# Side-chain changes in a nanobody against a NifU C-terminal domain-containing protein

The starting design was a 125-residue nanobody (VHH) modelled against a NIF system FeS cluster assembly NifU C-terminal domain-containing protein from Pseudonocardiaceae.

Target sequence: MTEAPSRTRLTGMSSLEELLRQTEERIAAVEQLEQPARDTVFDLLDDIDTLHRFALGTLTQGIDRDVLDELRTTEPAVAWLLDAYGIGVDQHAAAEEALEQVLPYVHSHGGDVEVLEAADGVVRVRMSGTCSGCTASAVTLTESIETALREHVPGFSHVEAEEEPDAQPHPPPGPVPVRIERVPPS

Starting design: QVQLQESGGGLVQPGGSLRLSCAASGLTFRIIDMGWFRQAPGKEREFVAMIGYDSPGTDYADSVKGRFTISRDNGKNTVYLQMDSLKPEDTAVYYCAALRGFPLLRRRASGVASWGQGTQVTVSS

The predicted pose of the binder on its target:
Amino acid sequence: MTEAPSRTRLTGMSSLEELLRQTEERIAAVEQLEQPARDTVFDLLDDIDTLHRFALGTLTQGIDRDVLDELRTTEPAVAWLLDAYGIGVDQHAAAEEALEQVLPYVHSHGGDVEVLEAADGVVRVRMSGTCSGCTASAVTLTESIETALREHVPGFSHVEAEEEPDAQPHPPPGPVPVRIERVPPS
Amino acid sequence: QVQLQESGGGLVQPGGSLRLSCAASGLTFRIIDMGWFRQAPGKEREFVAMIGYDSPGTDYADSVKGRFTISRDNGKNTVYLQMDSLKPEDTAVYYCAALRGFPLLRRRASGVASWGQGTQVTVSS
């Protein structure tokens, strides 16, 4: 026996993706309407959005961040909704998650990277090992890091790299710094 | 009614920089996000960048990522577009836009509730 569809539940990412795709098709159809019908429909959508935005803002202010983070990771529709309304956006956490996906590649080339700060679309990182300095490997690592950040950090603009402070020892022989060895203070 | 006034367009050489400004009045809860679209000769208006009111949430078209930076001064109700490393392909009329809030209309011209008058940017030798 097949289960009946639930009106209160989406059953995974593929169901969400299909609903979003269908919604985009209907938006495109509304764009083909003559005025004033076209703007009437979009004004209605704005009204519905405004009602939900106020309610979501109030509800999420009362919810523990750990609970929101768990729901974001386990419920695709919740993740979509929170992202769509900019609720709980943490560029620093997103940058750390993005870098975790490239860390095996960075480590395999003798480098390391950590997030220092992420705000206003700018992600500041500290690079060490072969990813610090002007080498072909360091350039490739920097490009891989920037690509991951651009793909995963909401509102990403660019990455700024810092090298280790002058007062600290450099890594053992082998790595060539990506930048000049002088590192600005943090 | 939302009113938008752009400035800062002009002629610049390839590789150069330009900064656009757009002063806004009459923003509301429904229409508070701001953005930029552009229209090259013979083409449709296309999304360039957008920025939210209270959040560092920005979004960029792929063709301008890493070269353009949108920013906002809420105290002056002004949005800026810093354009670096300009290319001849960036030549267009740039329109400031006040955006509808519905998320699935983002990046769409139909998601624009009000347009500025446009300012010409020309990138050529």

The nanobody sat mainly on the target's helices, held through CDR3. Binder residues F102 to L105 lay on a largely hydrophobic surface that included target I27, F42, L45, W80 and Y85, while binder R100 and R108 paired with acidic residues nearby. Numbering is sequential along each chain and follows no antibody scheme.

All structures and binding effects here came from a structure prediction model, so they are plausible estimates rather than measurements.

## P56F

In CDR2, P56 only grazed target Q91 and D120. Phenylalanine was predicted to boost binding, and this candidate became the best design so far. In a shifted pose, F56 packed against target R53, Y85 and I87, and binder Y53 also reached target R53. The large ring probably buried surface that proline could not reach.

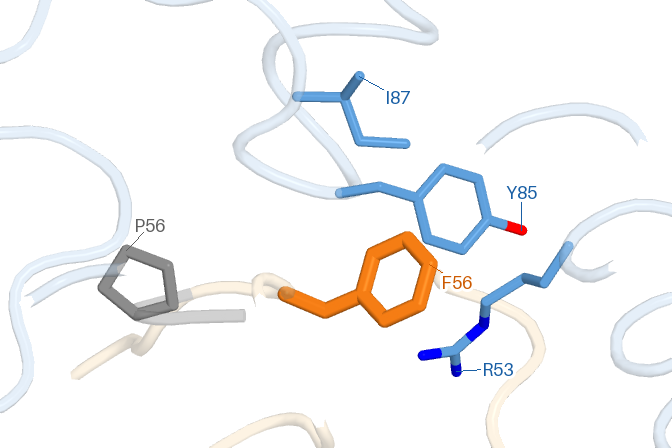
P56F with target R53, Y85 and I87, showing the old side chain in gray, the new one in orange and target residues in blue. Dashes in these pictures mark polar contacts in a single prediction; some don't hold up in repeat predictions, and the text doesn't count them.

## D33T/F56L/G57S

Binder D33 in CDR1 formed a salt bridge with target R53, F56 held its new contacts, and G57 made a backbone hydrogen bond with target Y85. The combined changes were predicted to diminish binding. The pose moved, T33 and L56 found no stable partner, and S57 only brushed target G86. Any of these losses could have been responsible.

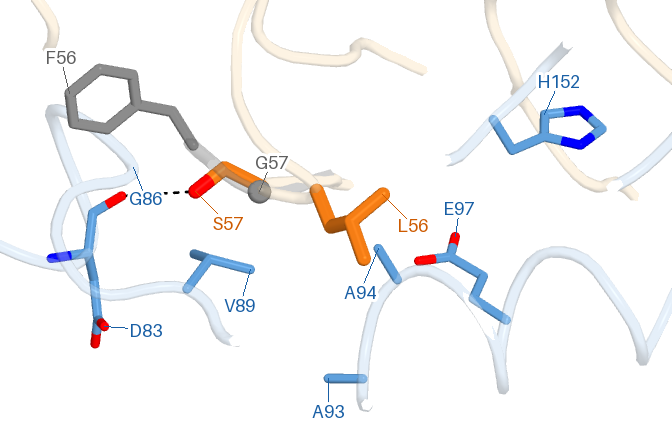
F56L/G57S, with target residues including D83, G86 and V89.

## R100K

R100 formed salt bridges with target D39 and D43 and packed against F42 and D46. The lysine candidate was predicted to bind more weakly. In an altered pose, K100 kept the packing and the D43 bridge but lost D39. Arginine's broad guanidinium group probably spans two carboxylates better than a single amine does.

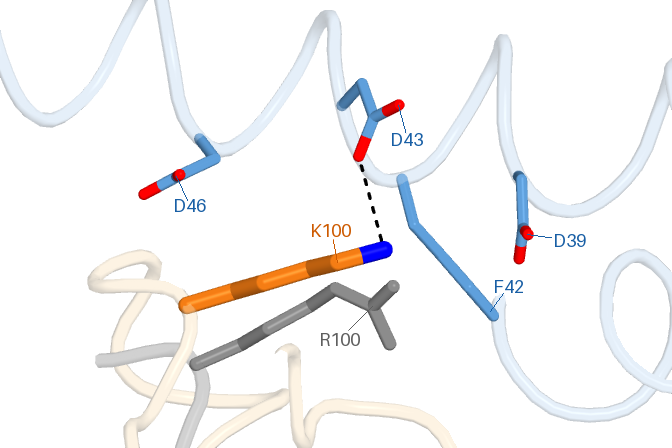
R100K with target D39, F42, D43 and D46.

## D33K/I51L/L104Y

D33 paired with target R53, I51 in CDR2 had no lasting target contact, and L104 lay against target T23, E24 and I27. Together, the changes were predicted to be severely damaging. No reliable pose emerged, so new contacts could not be read. Repulsion between K33 and target R53 was a possible cause, but it was not tested alone.

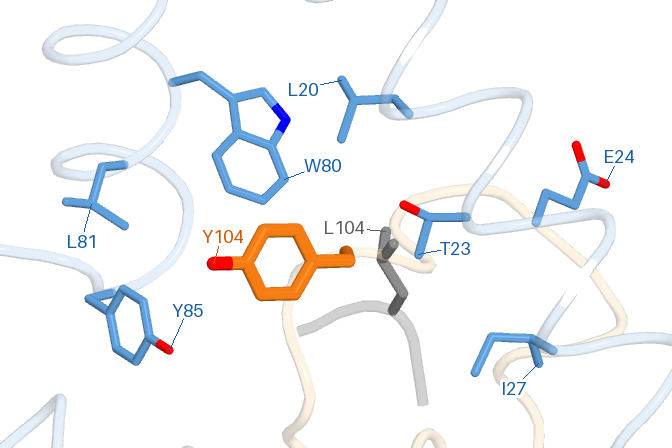
L104Y, with target residues including T23, E24, I27 and W80.

## P103L

P103 rested on target W80, A84 and Y85. Leucine was predicted to diminish binding sharply. It touched the same three residues, so its own contacts did not explain the result. The pose shifted and neighboring CDR3 contacts rearranged, suggesting that proline's rigid ring helped shape the loop.

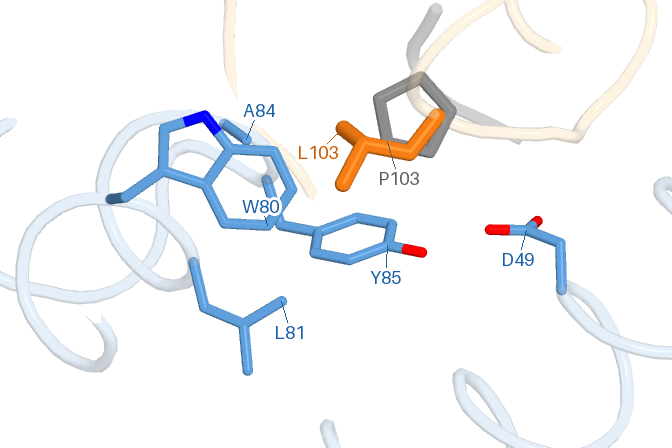
P103L, with target residues including W80, A84 and Y85.

## Y53D

Binder Y53 in CDR2 packed against target R53. Weaker binding was predicted with aspartate. Despite its complementary charge, D53 made no stable contact, and the pose changed. A broad ring apparently met this arginine better than a short carboxylate could.

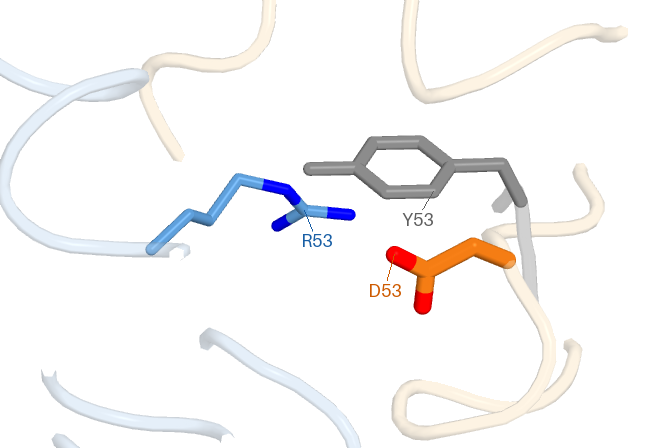
Binder Y53D with target R53.

## R100H

This candidate again replaced the arginine bridging target D39 and D43. Histidine was predicted to be highly damaging. H100 still packed on target F42 and D46 and hydrogen-bonded to D46, but both salt bridges disappeared. Being shorter and mostly neutral, it probably suited the acidic cluster even less than lysine did.

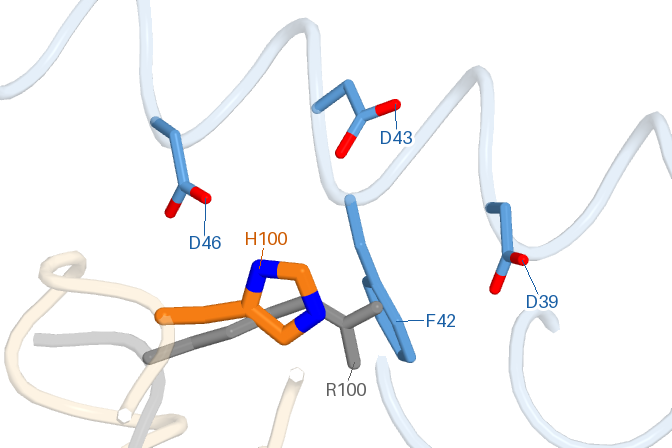
R100H with target D39, F42, D43 and D46.

## G57V

G57 was hydrogen-bonded to target Y85, backbone to backbone. Valine was predicted to be advantageous, and it joined P56F in the best design so far.

V57 itself only skimmed target D83 to G86, but the nanobody repositioned. Binder F56 left its earlier partners for target G86, V89, Q91, P154 and G155. Binder S55 gained a backbone hydrogen bond with target G155, and framework R19 formed a salt bridge with target E151. The benefit probably came from this new seating, perhaps because valine restricts the backbone more than glycine.

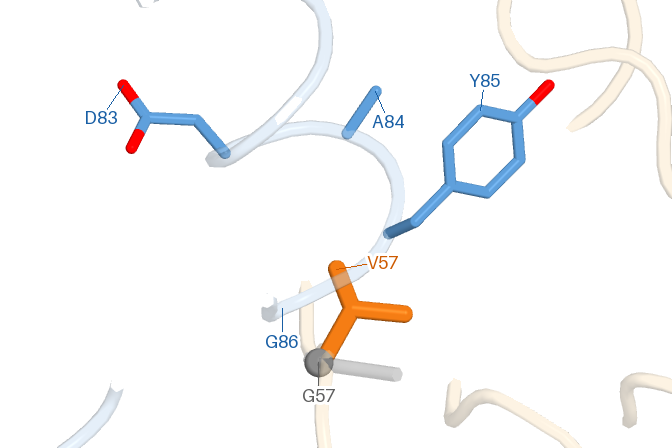
G57V with target D83, A84, Y85 and G86.

## S110N

S110 in CDR3 touched target E31 and hydrogen-bonded to it. Asparagine was predicted to be tolerated, with no clear gain, and was not kept. N110 retained the packing without the hydrogen bond, which suggested that the bond contributed little.

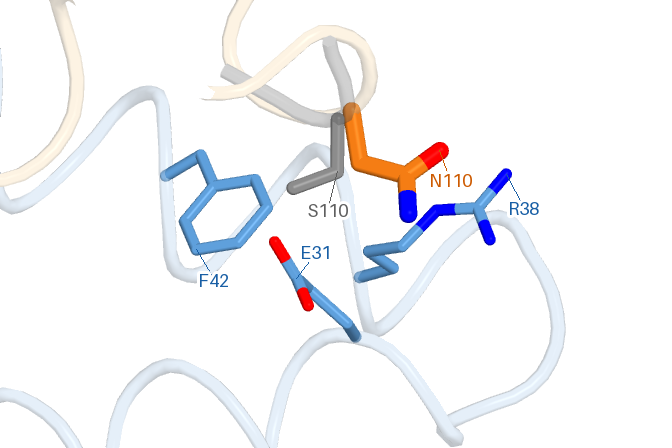
S110N with target E31, R38 and F42.

## F56S

F56 now lay against target G86, V89, Q91, P154 and G155. Predicted binding was about the same with serine, and phenylalanine stayed. S56 touched only target G86, and the contacts of binder R19 and S55 were lost. However, binder T69 reached target S157, and binder F102 gained a backbone hydrogen bond to target D49. These gains may have compensated, or the ring may have mattered less once V57 was present.

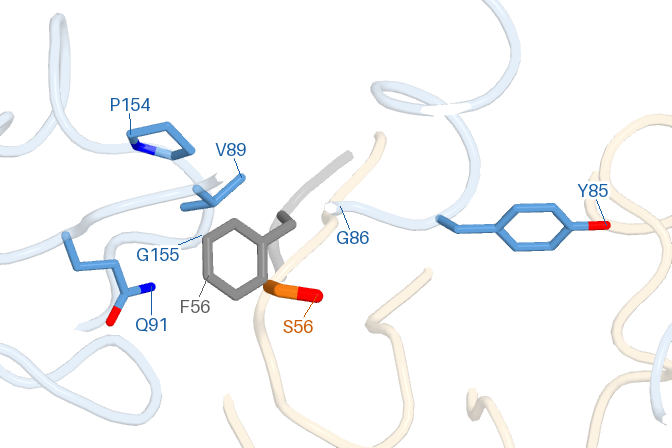
F56S, with target residues including G86, V89, Q91 and P154.

## R108G

R108 formed salt bridges with target E24 and E31 and packed on I27. The glycine candidate was predicted to bind far more weakly. G108 had no stable contact with the target. The change removed both charge pairing and hydrophobic cover, and may also have loosened CDR3.

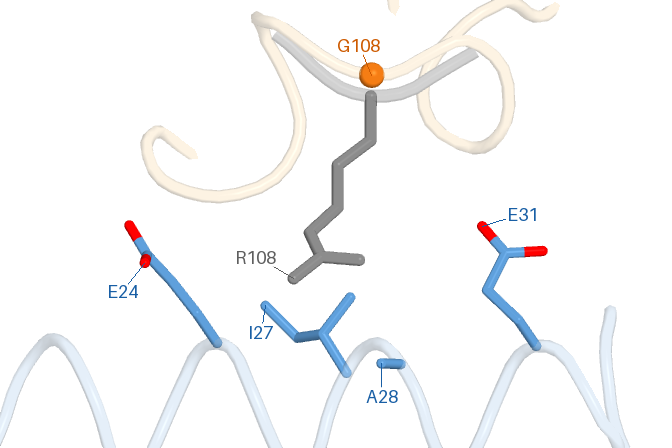
R108G with target E24, I27, A28 and E31.

## F102G

F102 packed against target T23, L45 and D49. Removing its side chain was predicted to diminish binding. G102 made only a backbone hydrogen bond to target D49, and the contacts of binder R19 and S55 were lost. One polar bond probably could not replace the surface buried by the ring.

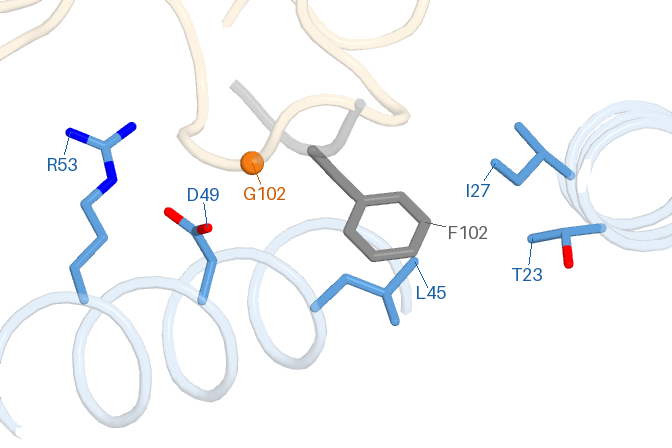
F102G, with target residues including T23, L45 and D49.

## L104I

L104 now contacted target T23, E24 and W80. Isoleucine was predicted to be damaging. I104 touched target I27 in place of W80, while binder R108 lost its bridge to target E24 and binder F102 lost target T23. Branching nearer the backbone probably gave a poorer fit despite the equal size.

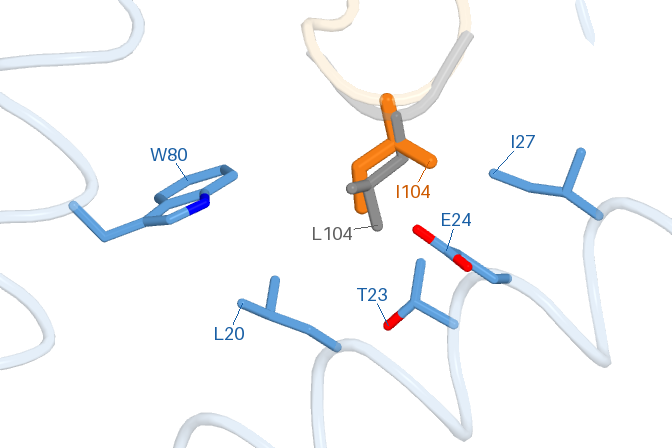
L104I with target L20, T23, E24, I27 and W80.

## L105W

L105 sat against target I27 and F42. A large drop in binding was predicted for tryptophan. W105 additionally reached target L45, but the contacts of binder F102 with target T23 and binder R108 with target E24 were lost. The bulky indole probably displaced its neighbors.

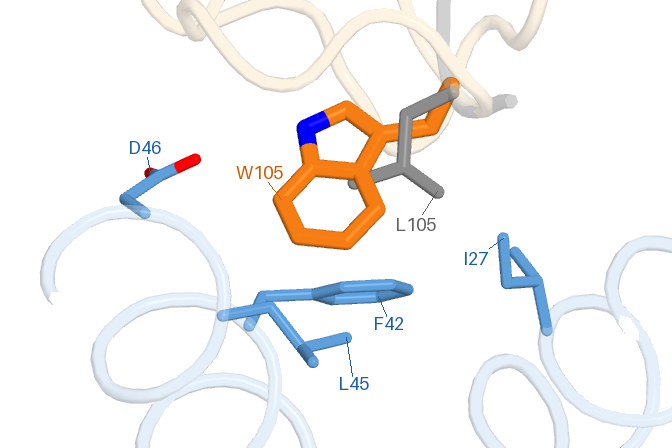
L105W with target I27, F42, L45 and D46.

## D33N/S55T/L105F

D33 paired with target R53, S55 bonded to the backbone of target G155, and L105 packed on target I27 and F42. This candidate was predicted to bind much more weakly. The pose shifted, N33 lost the salt bridge, T55 moved to target Y85, and F105 added target L45, as tryptophan had. Crowding at position 105 may have recurred, but the three effects could not be separated.

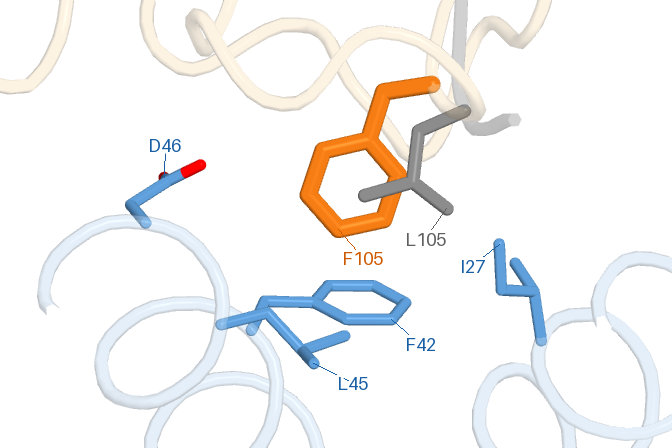
L105F with target I27, F42, L45 and D46.

## S55G/L104F/A113Y

S55 contacted target G155, L104 touched target T23, E24 and W80, and A113 in CDR3 had no stable partner. The candidate was predicted to bind more tightly and became the best design so far. G55 kept the backbone hydrogen bond, F104 extended leucine's contacts to target L20, and Y113 hydrogen-bonded to target D46, although binder F102 lost target T23. Wider hydrophobic cover and the added bond were both plausible contributors, but no change was isolated.

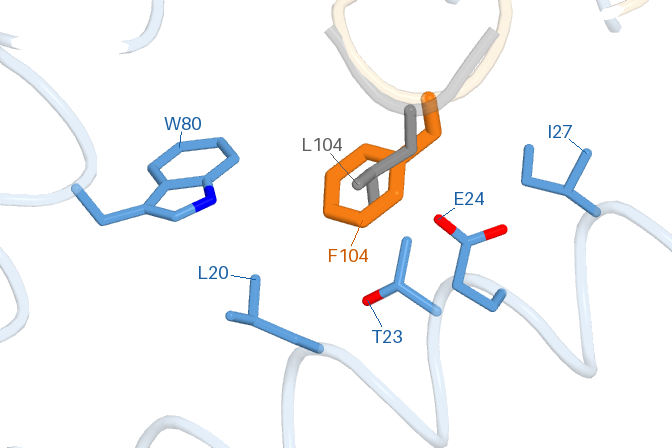
L104F with target L20, T23, E24, I27 and W80.

## The resulting design

The best design overall carried S55G/P56F/G57V/L104F/A113Y. It was predicted to bind far more tightly than the start, with a confidently modelled interface.

Final design: QVQLQESGGGLVQPGGSLRLSCAASGLTFRIIDMGWFRQAPGKEREFVAMIGYDGFVTDYADSVKGRFTISRDNGKNTVYLQMDSLKPEDTAVYYCAALRGFPFLRRRASGVYSWGQGTQVTVSS

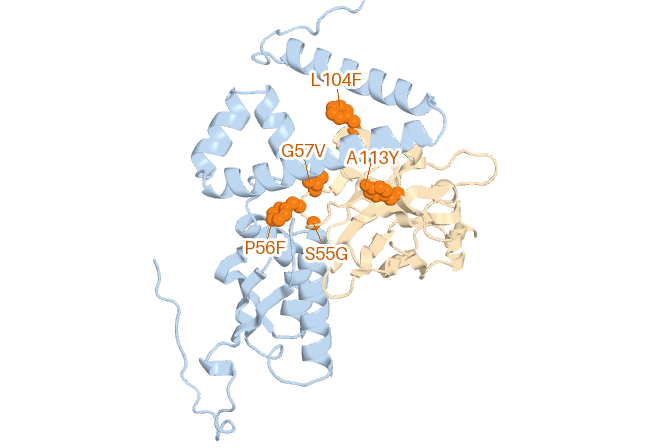
The final complex, with the target in pale blue, the binder in pale orange and side chains that differ from the start as orange spheres.

## What the predictions favor for this target

The predictions favor a hydrophobic CDR3 segment flanked by arginines. Binder R100 paired with target D39 and D43, and R108 with target E24 and E31. Between them, the preferred residues were phenylalanine at 102, proline at 103 and leucine at 105. Position 104 suited leucine or, alongside S55G and A113Y, phenylalanine.

Outside CDR3, the models favor tyrosine at binder position 53 against target R53, and valine at 57. The latter accompanied a pose that brought CDR2 to target G155 and the framework to target E151. Keeping binder D33 opposite target R53 appears prudent, although it was only ever changed in combination. Position 110 accepted asparagine, and position 56 accepted serine once V57 was present.

The predictions argue against replacing either arginine, removing the rings at 53, 102 or 103, placing isoleucine at 104, or enlarging 105, where touching more of the target came with weaker predicted binding.